Client: The target is the DUF448 domain-containing protein from Poribacteria bacterium: MAAMPIRTCIGCRGKFPKKDLLRFVRDAAGSLQTDPTGKLPGRGAYVCQSQACINVTFKSQKINNHLRSNLSRQVIDSFKQELLSLVSHGNVKGV

The starting antibody Fv, numbered sequentially along each chain, is: VH: QVQLQQSGAELMKPGASVKISCKATGYTFTSYFIAWVKQRPGHGLEWIGEIYIKYGLTNYNEKFKGKATFTADTSSNTAYMQLSSLTSEDSAVYYCARLSIDTFGMDYWGQGTTLTVSS VL: DIQMTQTTSSLSASLGDRVTISCRASQDIDDYLNWYQQKPDGTVKLLIYYTDNLQSGVPSRFSGSGSGTDYSLTISNLEQEDIATYFCQQKDDYPWTFGGGTKLEIK

This is the structural model for those sequences.
């Protein structure tokens, strides 16, 4: 039986195949970026490609604890809007 | 309109196994989880577990591992829960429900299936 | 497992009243709290998700609030159809656990 990598969505806390989730990371410059290949270095997290999960994930500063970061509200909100834009442009997971 | 139709009431002997069905209509079956919930008379609700239909990916409450087994048939849009080695503690109403990622909750429920296990 | 406690198991109120049903978690659940209504015939509906979001088709007299470990469901202007048992459920960590329920009756 082939193993299917499973990750937890940081938004809804559900378990999904890794390939259904979007990885994002904190880079060395203190910014956030998406990691579509899963190969970027740094501490990251996984989120469903859905508006609900993205909104919840970036609602509070608690994302800093998960990423071991000190991102400002402005940086977090800017990245949230970037992810919402990606989801609306056809990177939508079936729900 | 979303509907989940469960199989009828069951009367079983201790030690037997039973398979409860949950037929889904009105939505894309493979795009959602089906959750299973137990309710004993006068008790609250217990989440038994869930299955992500697209991949057959199951996640069980530890209390029900070895007791409950989830399967699905995508050709008939039907989810199943098998309960094994029945005891009187398994007597309950069992629900299936669709789990939505958009609401983080069980947004549509089946009508319930009453299971009675008597010696 | 995260324990969900609804200390009031039964509640009586009059038509038109404002009713608040409480739910407490054994740890911070970060607003991952849903409310369900179970009618006497066994029919179950999702009312509120993620603490304060109203499910489509649910009357606006239902509202949710809370944070951390303490959450509430409020029903304003109580109606006869609100006779039911109300359950909270946390969705912060597996297993997804429910409160014991609060049965609402109209006197």
């Amino acid at each position: 039986m082939a193993a299917m990598p499973i990750r937890t969505c940081i938004g809804c806390r559900g378990k999904f195949p890794k390939k259904d989730l979007l990885r994002f990371v904190r880079d060395a410059a203190g910014s956030l970026q998406t990691d579509p290949t899963g190969k970027l270095p740094g501490r990251g997290a996984y989120v469903c490609q859905s508006q609900a999960c993205i909104n919840v994930t970036f609602k509070s500063q608690k994302i800093n604890n998960h990423l071991r970061s000190n991102l400002s509200r402005q940086v977090i909100d800017s990245f949230k809007q970037e992810l919402l834009s990606l989801v609306s442009h056809g990177n939508v997971k079936g729900v | 309109q979303v509907q989940l139709q469960q199989s009828g009431a069951e009367l079983m002997k201790p030690g037997a196994s039973v398979k409860i069905s949950c037929k889904a209509t009105g939505y894309t079956f493979t795009s959602y989880f089906i959750a299973w919930v137990k309710q004993r008379p006068g008790h609250g609700l217990e989440w038994i577990g869930e299955i992500y239909i697209k991949y057959g990916l199951t996640n069980y409450n530890e209390k029900f591992k070895g007791k409950a087994t989830f399967t699905a048939d995508t050709s008939s849009n039907t989810a199943y829960m098998q309960l094994s080695s029945l005891t009187s503690e398994d007597s309950a109403v069992y629900y299936c429900a669709r789990l939505s990622i958009d609401t983080f909750g069980m947004d549509y429920w089946g009508q319930g299936t009453t299971l009675t296990v008597s010696s | 497992d995260i324990q969900m406690t609804q200390t009031t198991s039964s509640l009586s109120a009059s038509l038109g009243d404002r009713v608040t049903i409480s739910c407490r978690a054994s740890q911070d659940i970060d607003d991952y709290l849903n409310w369900y209504q179970q009618k006497p015939d066994g029919t179950v509906k999702l009312l509120i998700y993620y603490t304060d979001n109203l499910q489509s088709g649910v009357p606006s007299r239902f509202s949710g609030s809370g944070s951390g470990t303490d959450y509430s469901l409020t029903i304003s202007n109580l109606e006869q159809e609100d006779i039911a048992t109300y359950f909270c459920q946390q969705k912060d960590d597996y297993p997804w656990t429910f409160g014991g329920g609060t049965k609402l009756e109209i006197k």

Consultant: None of these binders has been made or tested; all structures and binding effects are predictions.

Client: In the first round, is heavy Asp102→Pro/Phe104→Ile/Gly105→Ala, in CDR-H3, a stronger or weaker binder than the start?

Consultant: Stronger, by prediction, so it becomes the reference. Asp102 only grazes the target, whereas proline nestles against target Cys12, Phe16, Cys48 and Cys53, a largely nonpolar patch that plausibly suits it better. Ile104 keeps target Cys12 and Val56, and Ala105 makes no steady contact. Heavy Thr103 gains hydrogen bonds to the backbone of target Cys12 and Gly14, suggesting a better seated loop. No single mutation can take the credit.

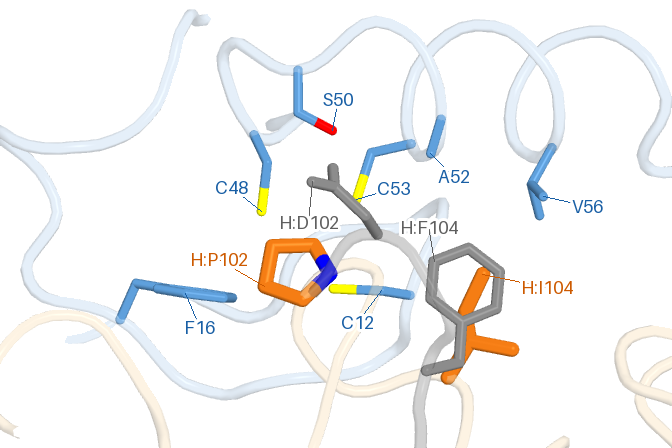
Heavy Asp102→Pro/Phe104→Ile near target Cys12, Phe16 and Val56, with old side chains gray, new ones orange and target residues blue. Throughout, dashed lines are the polar contacts of just the one model drawn; the text follows the consensus of the predictions, so the two can differ.

Client: Do heavy Ile104→Phe and light Asp52→Ser/Asp92→Glu make the binder stickier?

Consultant: No, it is predicted to be far less sticky. Phe104 touches more of the target, but heavy Pro102 loses target Cys12 and Phe16, so the ring may unsettle the loop. In CDR-L3, Glu92 keeps the salt bridge to target Arg13 but drops the one to Lys62. Ser52 in CDR-L2 gives up only a glancing contact.

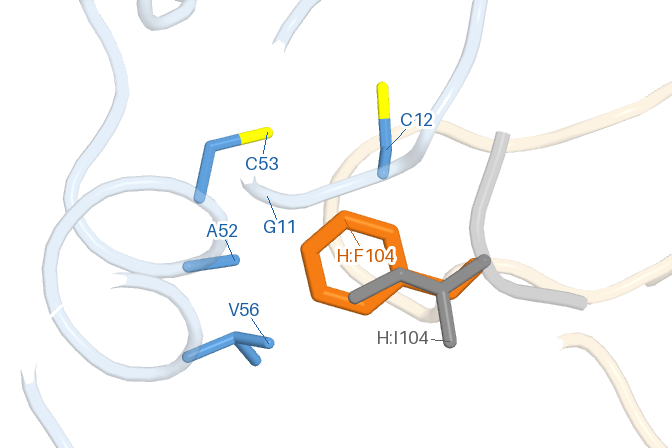
Heavy Ile104→Phe beside target Gly11, Cys12, Cys53 and Val56.

Client: How would you describe the impact of heavy Ser100→Ile on binding?

Consultant: Positive, according to the prediction, and this is the new reference. Neither side chain at this CDR-H3 position steadily touches the target. Light Asp28 gains a backbone hydrogen bond with target Lys62, while some other contacts fade. The contacts don't explain the gain; isoleucine may support the loop from within.

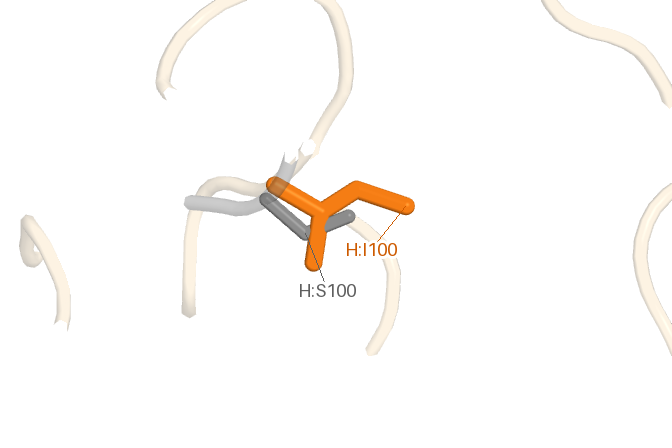
Heavy Ser100→Ile, with no target residue close enough to draw.

Client: Would heavy Leu57→Asp compromise the hold on the target?

Consultant: Yes, severely, in the model, which finds no reliable binding position. Leu57 in CDR-H2 lies against target Ile6 and Phe16. A charged group probably fits poorly there, giving up water without finding a polar partner.

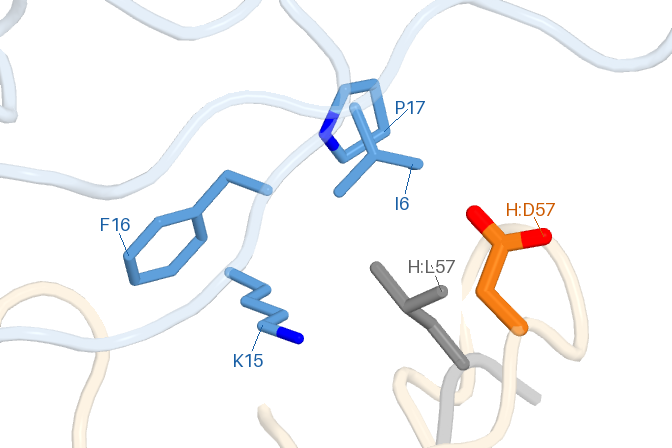
Heavy Leu57→Asp with target Ile6, Lys15, Phe16 and Pro17.

Client: Does heavy Asn59→Tyr/Pro102→Met/Thr103→Met leave binding intact?

Consultant: No, predicted binding is badly impaired. Tyr59 in CDR-H2 adds a hydrogen bond to the backbone of target Lys15, but Met102 loses target Cys12, and Met103 lacks threonine's backbone bonds. Heavy Leu57 also slips off target Ile6 and Phe16. Long, flexible methionines may be poor substitutes for this compact loop tip.

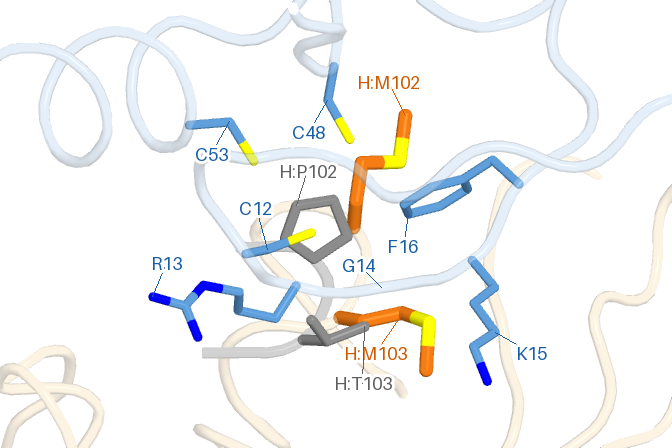
Heavy Pro102→Met/Thr103→Met among target Cys12, Gly14, Phe16, Cys48 and Cys53.

Client: Does heavy Tyr55→Asn/Asn59→Gln/Thr103→Val lose or gain affinity relative to the reference?

Consultant: It loses a great deal of predicted affinity. Tyr55 in CDR-H2 covers target Met4, Pro17, Lys19 and Asp20, hydrogen bonding to Asp20; asparagine hardly reaches that surface. Gln59 only brushes target Lys15. Val103 has threonine's shape without its hydroxyl, and the backbone bonds disappear. Any of these could contribute.

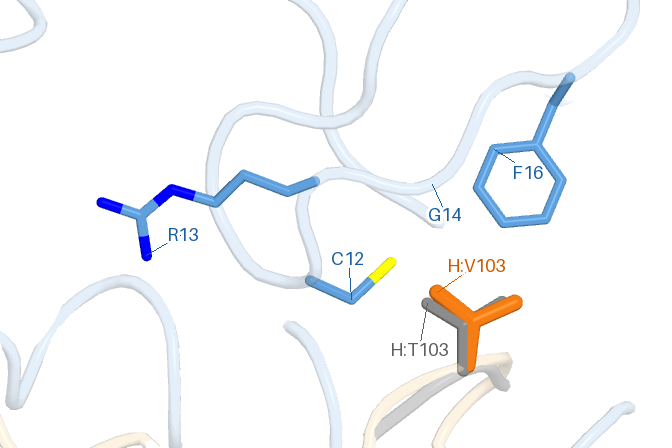
Heavy Thr103→Val beside target Cys12, Arg13, Gly14 and Phe16.

Client: Is the variant with heavy Thr103→Val and light Asp28→Glu/Asp52→Gly stronger or weaker?

Consultant: Much weaker, as modelled. Val103 again touches target Cys12 without hydrogen bonding. Glu28 in CDR-L1 loses the link to target Lys62 despite keeping its charge, and Gly52 makes no steady contact. The missing hydroxyl is a recurring suspect, though this round does not isolate it.

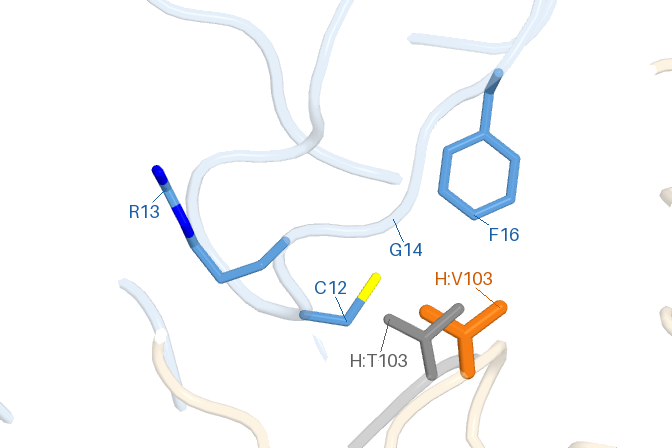
Heavy Thr103→Val with target Cys12, Gly14 and Phe16.

Client: Do heavy Asn59→Pro and light Asp28→Asn/Asp30→Asn make it stickier?

Consultant: No, far less sticky in the prediction. Pro59 lets go of target Lys15. In CDR-L1, Asp30 hydrogen bonds to target Ser60 and the backbone of Gln61, and rests against Lys62; Asn30 does none of this. Both Asn28 and light Asp92 lose Lys62. Removing negative charge probably weakens attraction to this basic region.

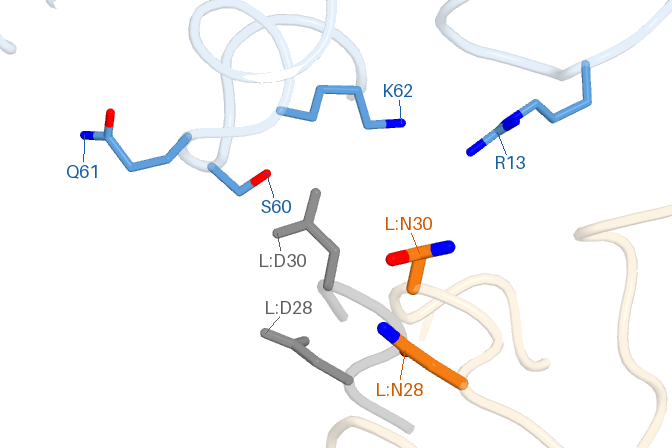
Light Asp28→Asn/Asp30→Asn near target Arg13, Ser60, Gln61 and Lys62.

Client: What impact does heavy Tyr55→Leu have?

Consultant: A strongly negative one is expected, and no trustworthy bound arrangement emerges. Leucine is hydrophobic, but offers neither a broad ring for target Met4, Pro17 and Lys19 nor a hydroxyl for Asp20. Alongside the asparagine variant, this suggests the site wants both features together.

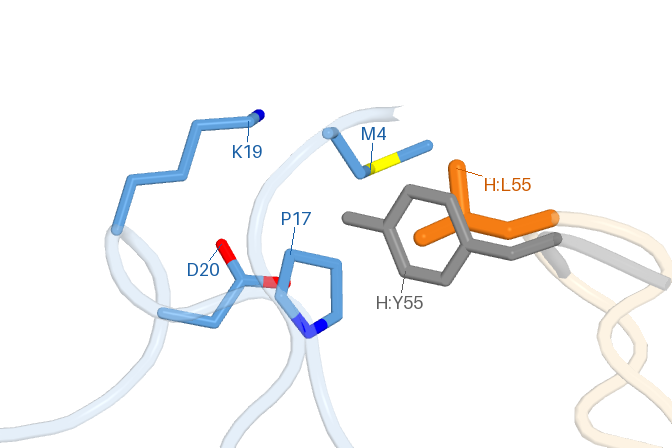
Heavy Tyr55→Leu with target Met4, Pro17, Lys19 and Asp20.

Client: Would heavy Ile101→Tyr compromise the hold?

Consultant: Unlikely; the predicted hold stays about the same, and the reference keeps isoleucine. Either side chain at this CDR-H3 position leans on target Ala52. There seems to be room for a ring, but the extra contacts elsewhere, such as heavy Ile104 with target Val56, bring no clear benefit.

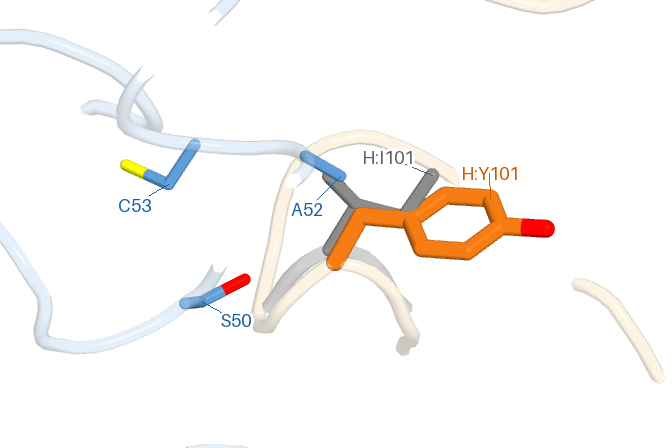
Heavy Ile101→Tyr beside target Ser50, Ala52 and Cys53.

Client: Do heavy Tyr52→Leu and light Ile29→Val/Asp92→Val leave binding intact?

Consultant: No, they impair predicted binding. Tyr52 in CDR-H2 rests on target Phe16 and Pro17, which leucine only skims. Val92 keeps a backbone hydrogen bond with target Arg13 but cannot form salt bridges to Arg13 or Lys62. Val29 in CDR-L1 loses only a faint contact, so the missing ring and charge are likelier causes.

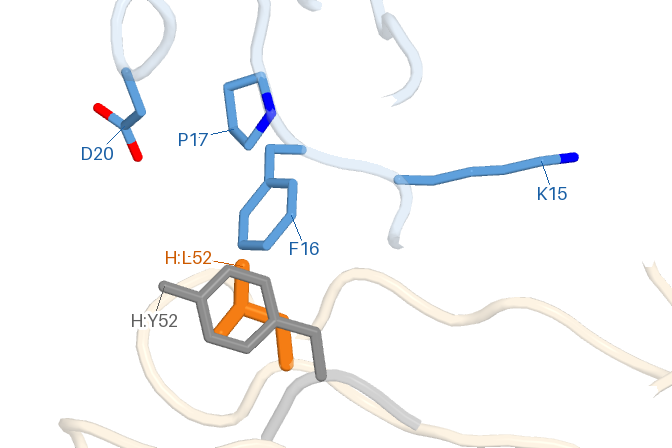
Heavy Tyr52→Leu near target Phe16 and Pro17.

Client: With heavy Ile101→Phe and light Asp30→Tyr/Lys91→Glu, is affinity lost or gained?

Consultant: Predicted affinity falls sharply, with no dependable placement on the target. Since tyrosine is tolerated at heavy 101, the light mutations look more suspect. Tyr30 replaces the small acid bonded to target Ser60 and Gln61, and Glu91 reverses a CDR-L3 charge that has little direct target contact.

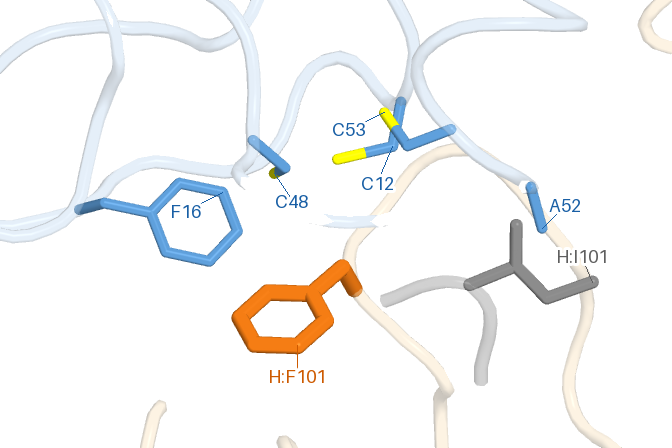
Heavy Ile101→Phe, laid onto the earlier design's pose, near target Cys12, Phe16, Ala52 and Cys53.

Client: Is the variant with heavy Phe33→Pro/Leu57→Arg and light Ile29→Thr stronger or weaker?

Consultant: Far weaker by prediction, and its binding position is uncertain. Phe33 in CDR-H1 and Leu57 both contact target Phe16, while Ile29 is marginal. Proline removes an aromatic ring and may distort the backbone. Arginine, like aspartate earlier, puts charge where a nonpolar group seems preferred.

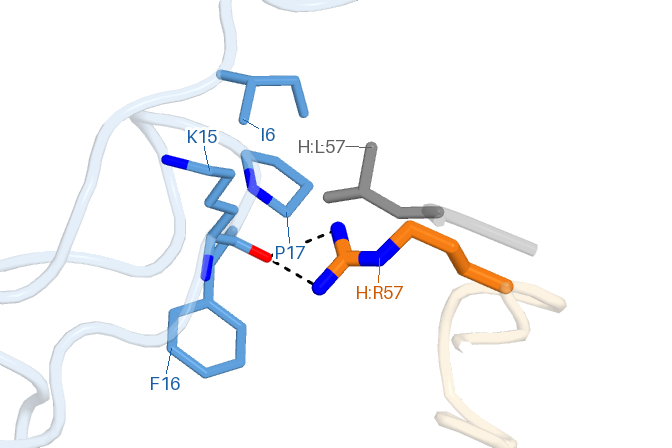
Heavy Leu57→Arg with target Ile6, Lys15, Phe16 and Pro17.

Client: Do heavy Tyr52→Asn/Thr103→Gln and light Tyr94→Trp make it stickier?

Consultant: No, the model makes it much less sticky. Asn52 trades contact with target Phe16 and Pro17 for a hydrogen bond to the Lys15 backbone. Gln103 is polar but loses threonine's bonds, perhaps because it is too long. Trp94 in CDR-L3 loses tyrosine's bond to the backbone of target Arg13.

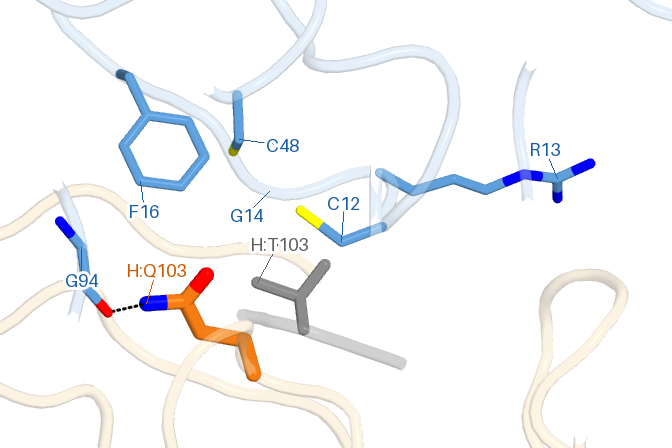
Heavy Thr103→Gln with target Cys12, Arg13, Gly14 and Phe16.

Client: How would you describe the impact of heavy Thr103→Lys?

Consultant: Strongly negative, the prediction says. Lysine makes no steady contact, the bonds to target Cys12 and Gly14 vanish, and heavy Pro102 loses Cys12 too. This isolates position 103. Together with methionine, valine and glutamine, it suggests a need for a short side chain bearing a hydroxyl.

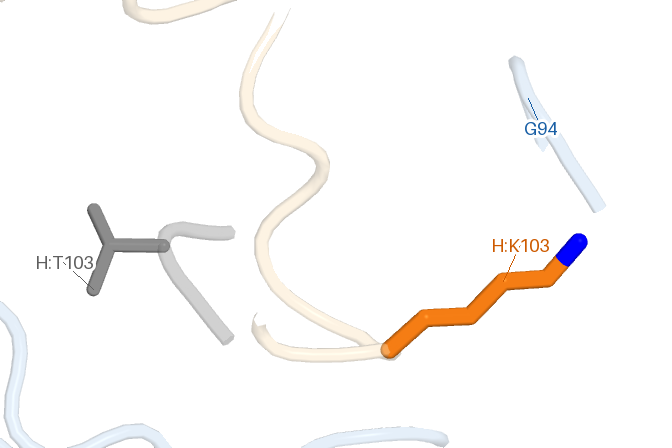
Heavy Thr103→Lys, with the old binder laid onto the new pose and target Gly94 drawn.

Client: Would heavy Tyr52→Ser compromise the hold?

Consultant: Yes, the computed hold is much looser. Serine keeps a hydroxyl but loses target Phe16 and Pro17, and heavy Asn59 comes away from target Lys15. As leucine and asparagine also lose that packing, the aromatic ring is probably what matters.

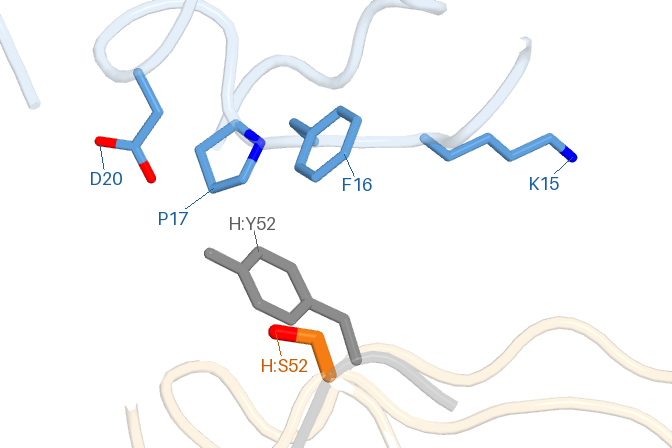
Heavy Tyr52→Ser near target Lys15, Phe16, Pro17 and Asp20.

Client: Do heavy Asn59→Trp/Pro102→Phe and light Tyr32→Leu leave binding intact?

Consultant: No, predicted binding suffers greatly. Trp59 reaches target Ile6, but heavy Leu57 loses it. Phe102 shifts toward target Ser50, leaving Cys12, Phe16 and Cys53, perhaps for lack of room. In CDR-L1, Leu32 still touches target Arg13 but loses tyrosine's hydrogen bonds to it and to the Gly11 backbone.

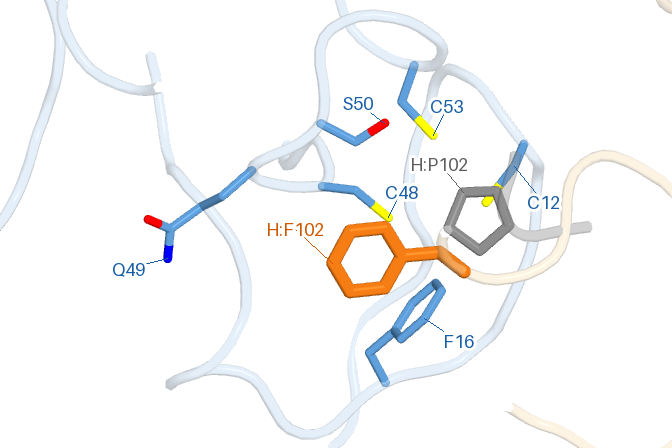
Heavy Pro102→Phe among target Cys12, Phe16, Cys48, Ser50 and Cys53.

Client: Which design is best overall?

Consultant: The reference from round three, carrying heavy Ser100→Ile/Asp102→Pro/Phe104→Ile/Gly105→Ala. It is predicted to bind far better than the start, with moderate confidence in its interface.

Its sequence is: VH: QVQLQQSGAELMKPGASVKISCKATGYTFTSYFIAWVKQRPGHGLEWIGEIYIKYGLTNYNEKFKGKATFTADTSSNTAYMQLSSLTSEDSAVYYCARLIIPTIAMDYWGQGTTLTVSS VL: DIQMTQTTSSLSASLGDRVTISCRASQDIDDYLNWYQQKPDGTVKLLIYYTDNLQSGVPSRFSGSGSGTDYSLTISNLEQEDIATYFCQQKDDYPWTFGGGTKLEIK

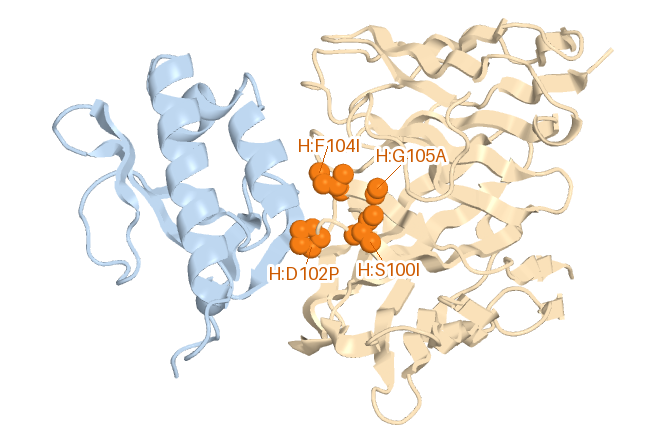
The final complex, with the target pale blue, the binder pale orange and side chains that differ from the start as orange spheres.

Client: What does this target want from a binder?

Consultant: The predictions favor nonpolar cover around target Phe16 and Pro17, supplied by heavy Phe33, Tyr52 and Leu57, with heavy Tyr55 also bonding to target Asp20. Near target Cys12, they favor a compact CDR-H3 tip: heavy Pro102 and Ile104 flanking Thr103, which bonds to the target backbone. Isoleucine beats serine at heavy 100, and heavy 101 accepts isoleucine or tyrosine.

Around target Arg13 and Ser60 to Lys62, they favor light Asp28, Asp30 and Asp92, with light Tyr32 and Tyr94 as hydrogen bonders, though that evidence comes from combined mutations.

They argue most directly against charge at heavy 57, losing the rings at heavy 52 or 55, and replacing heavy Thr103. More tentatively, they advise against bulk at heavy 102 or 104 and against removing the light chain's contacting aspartates.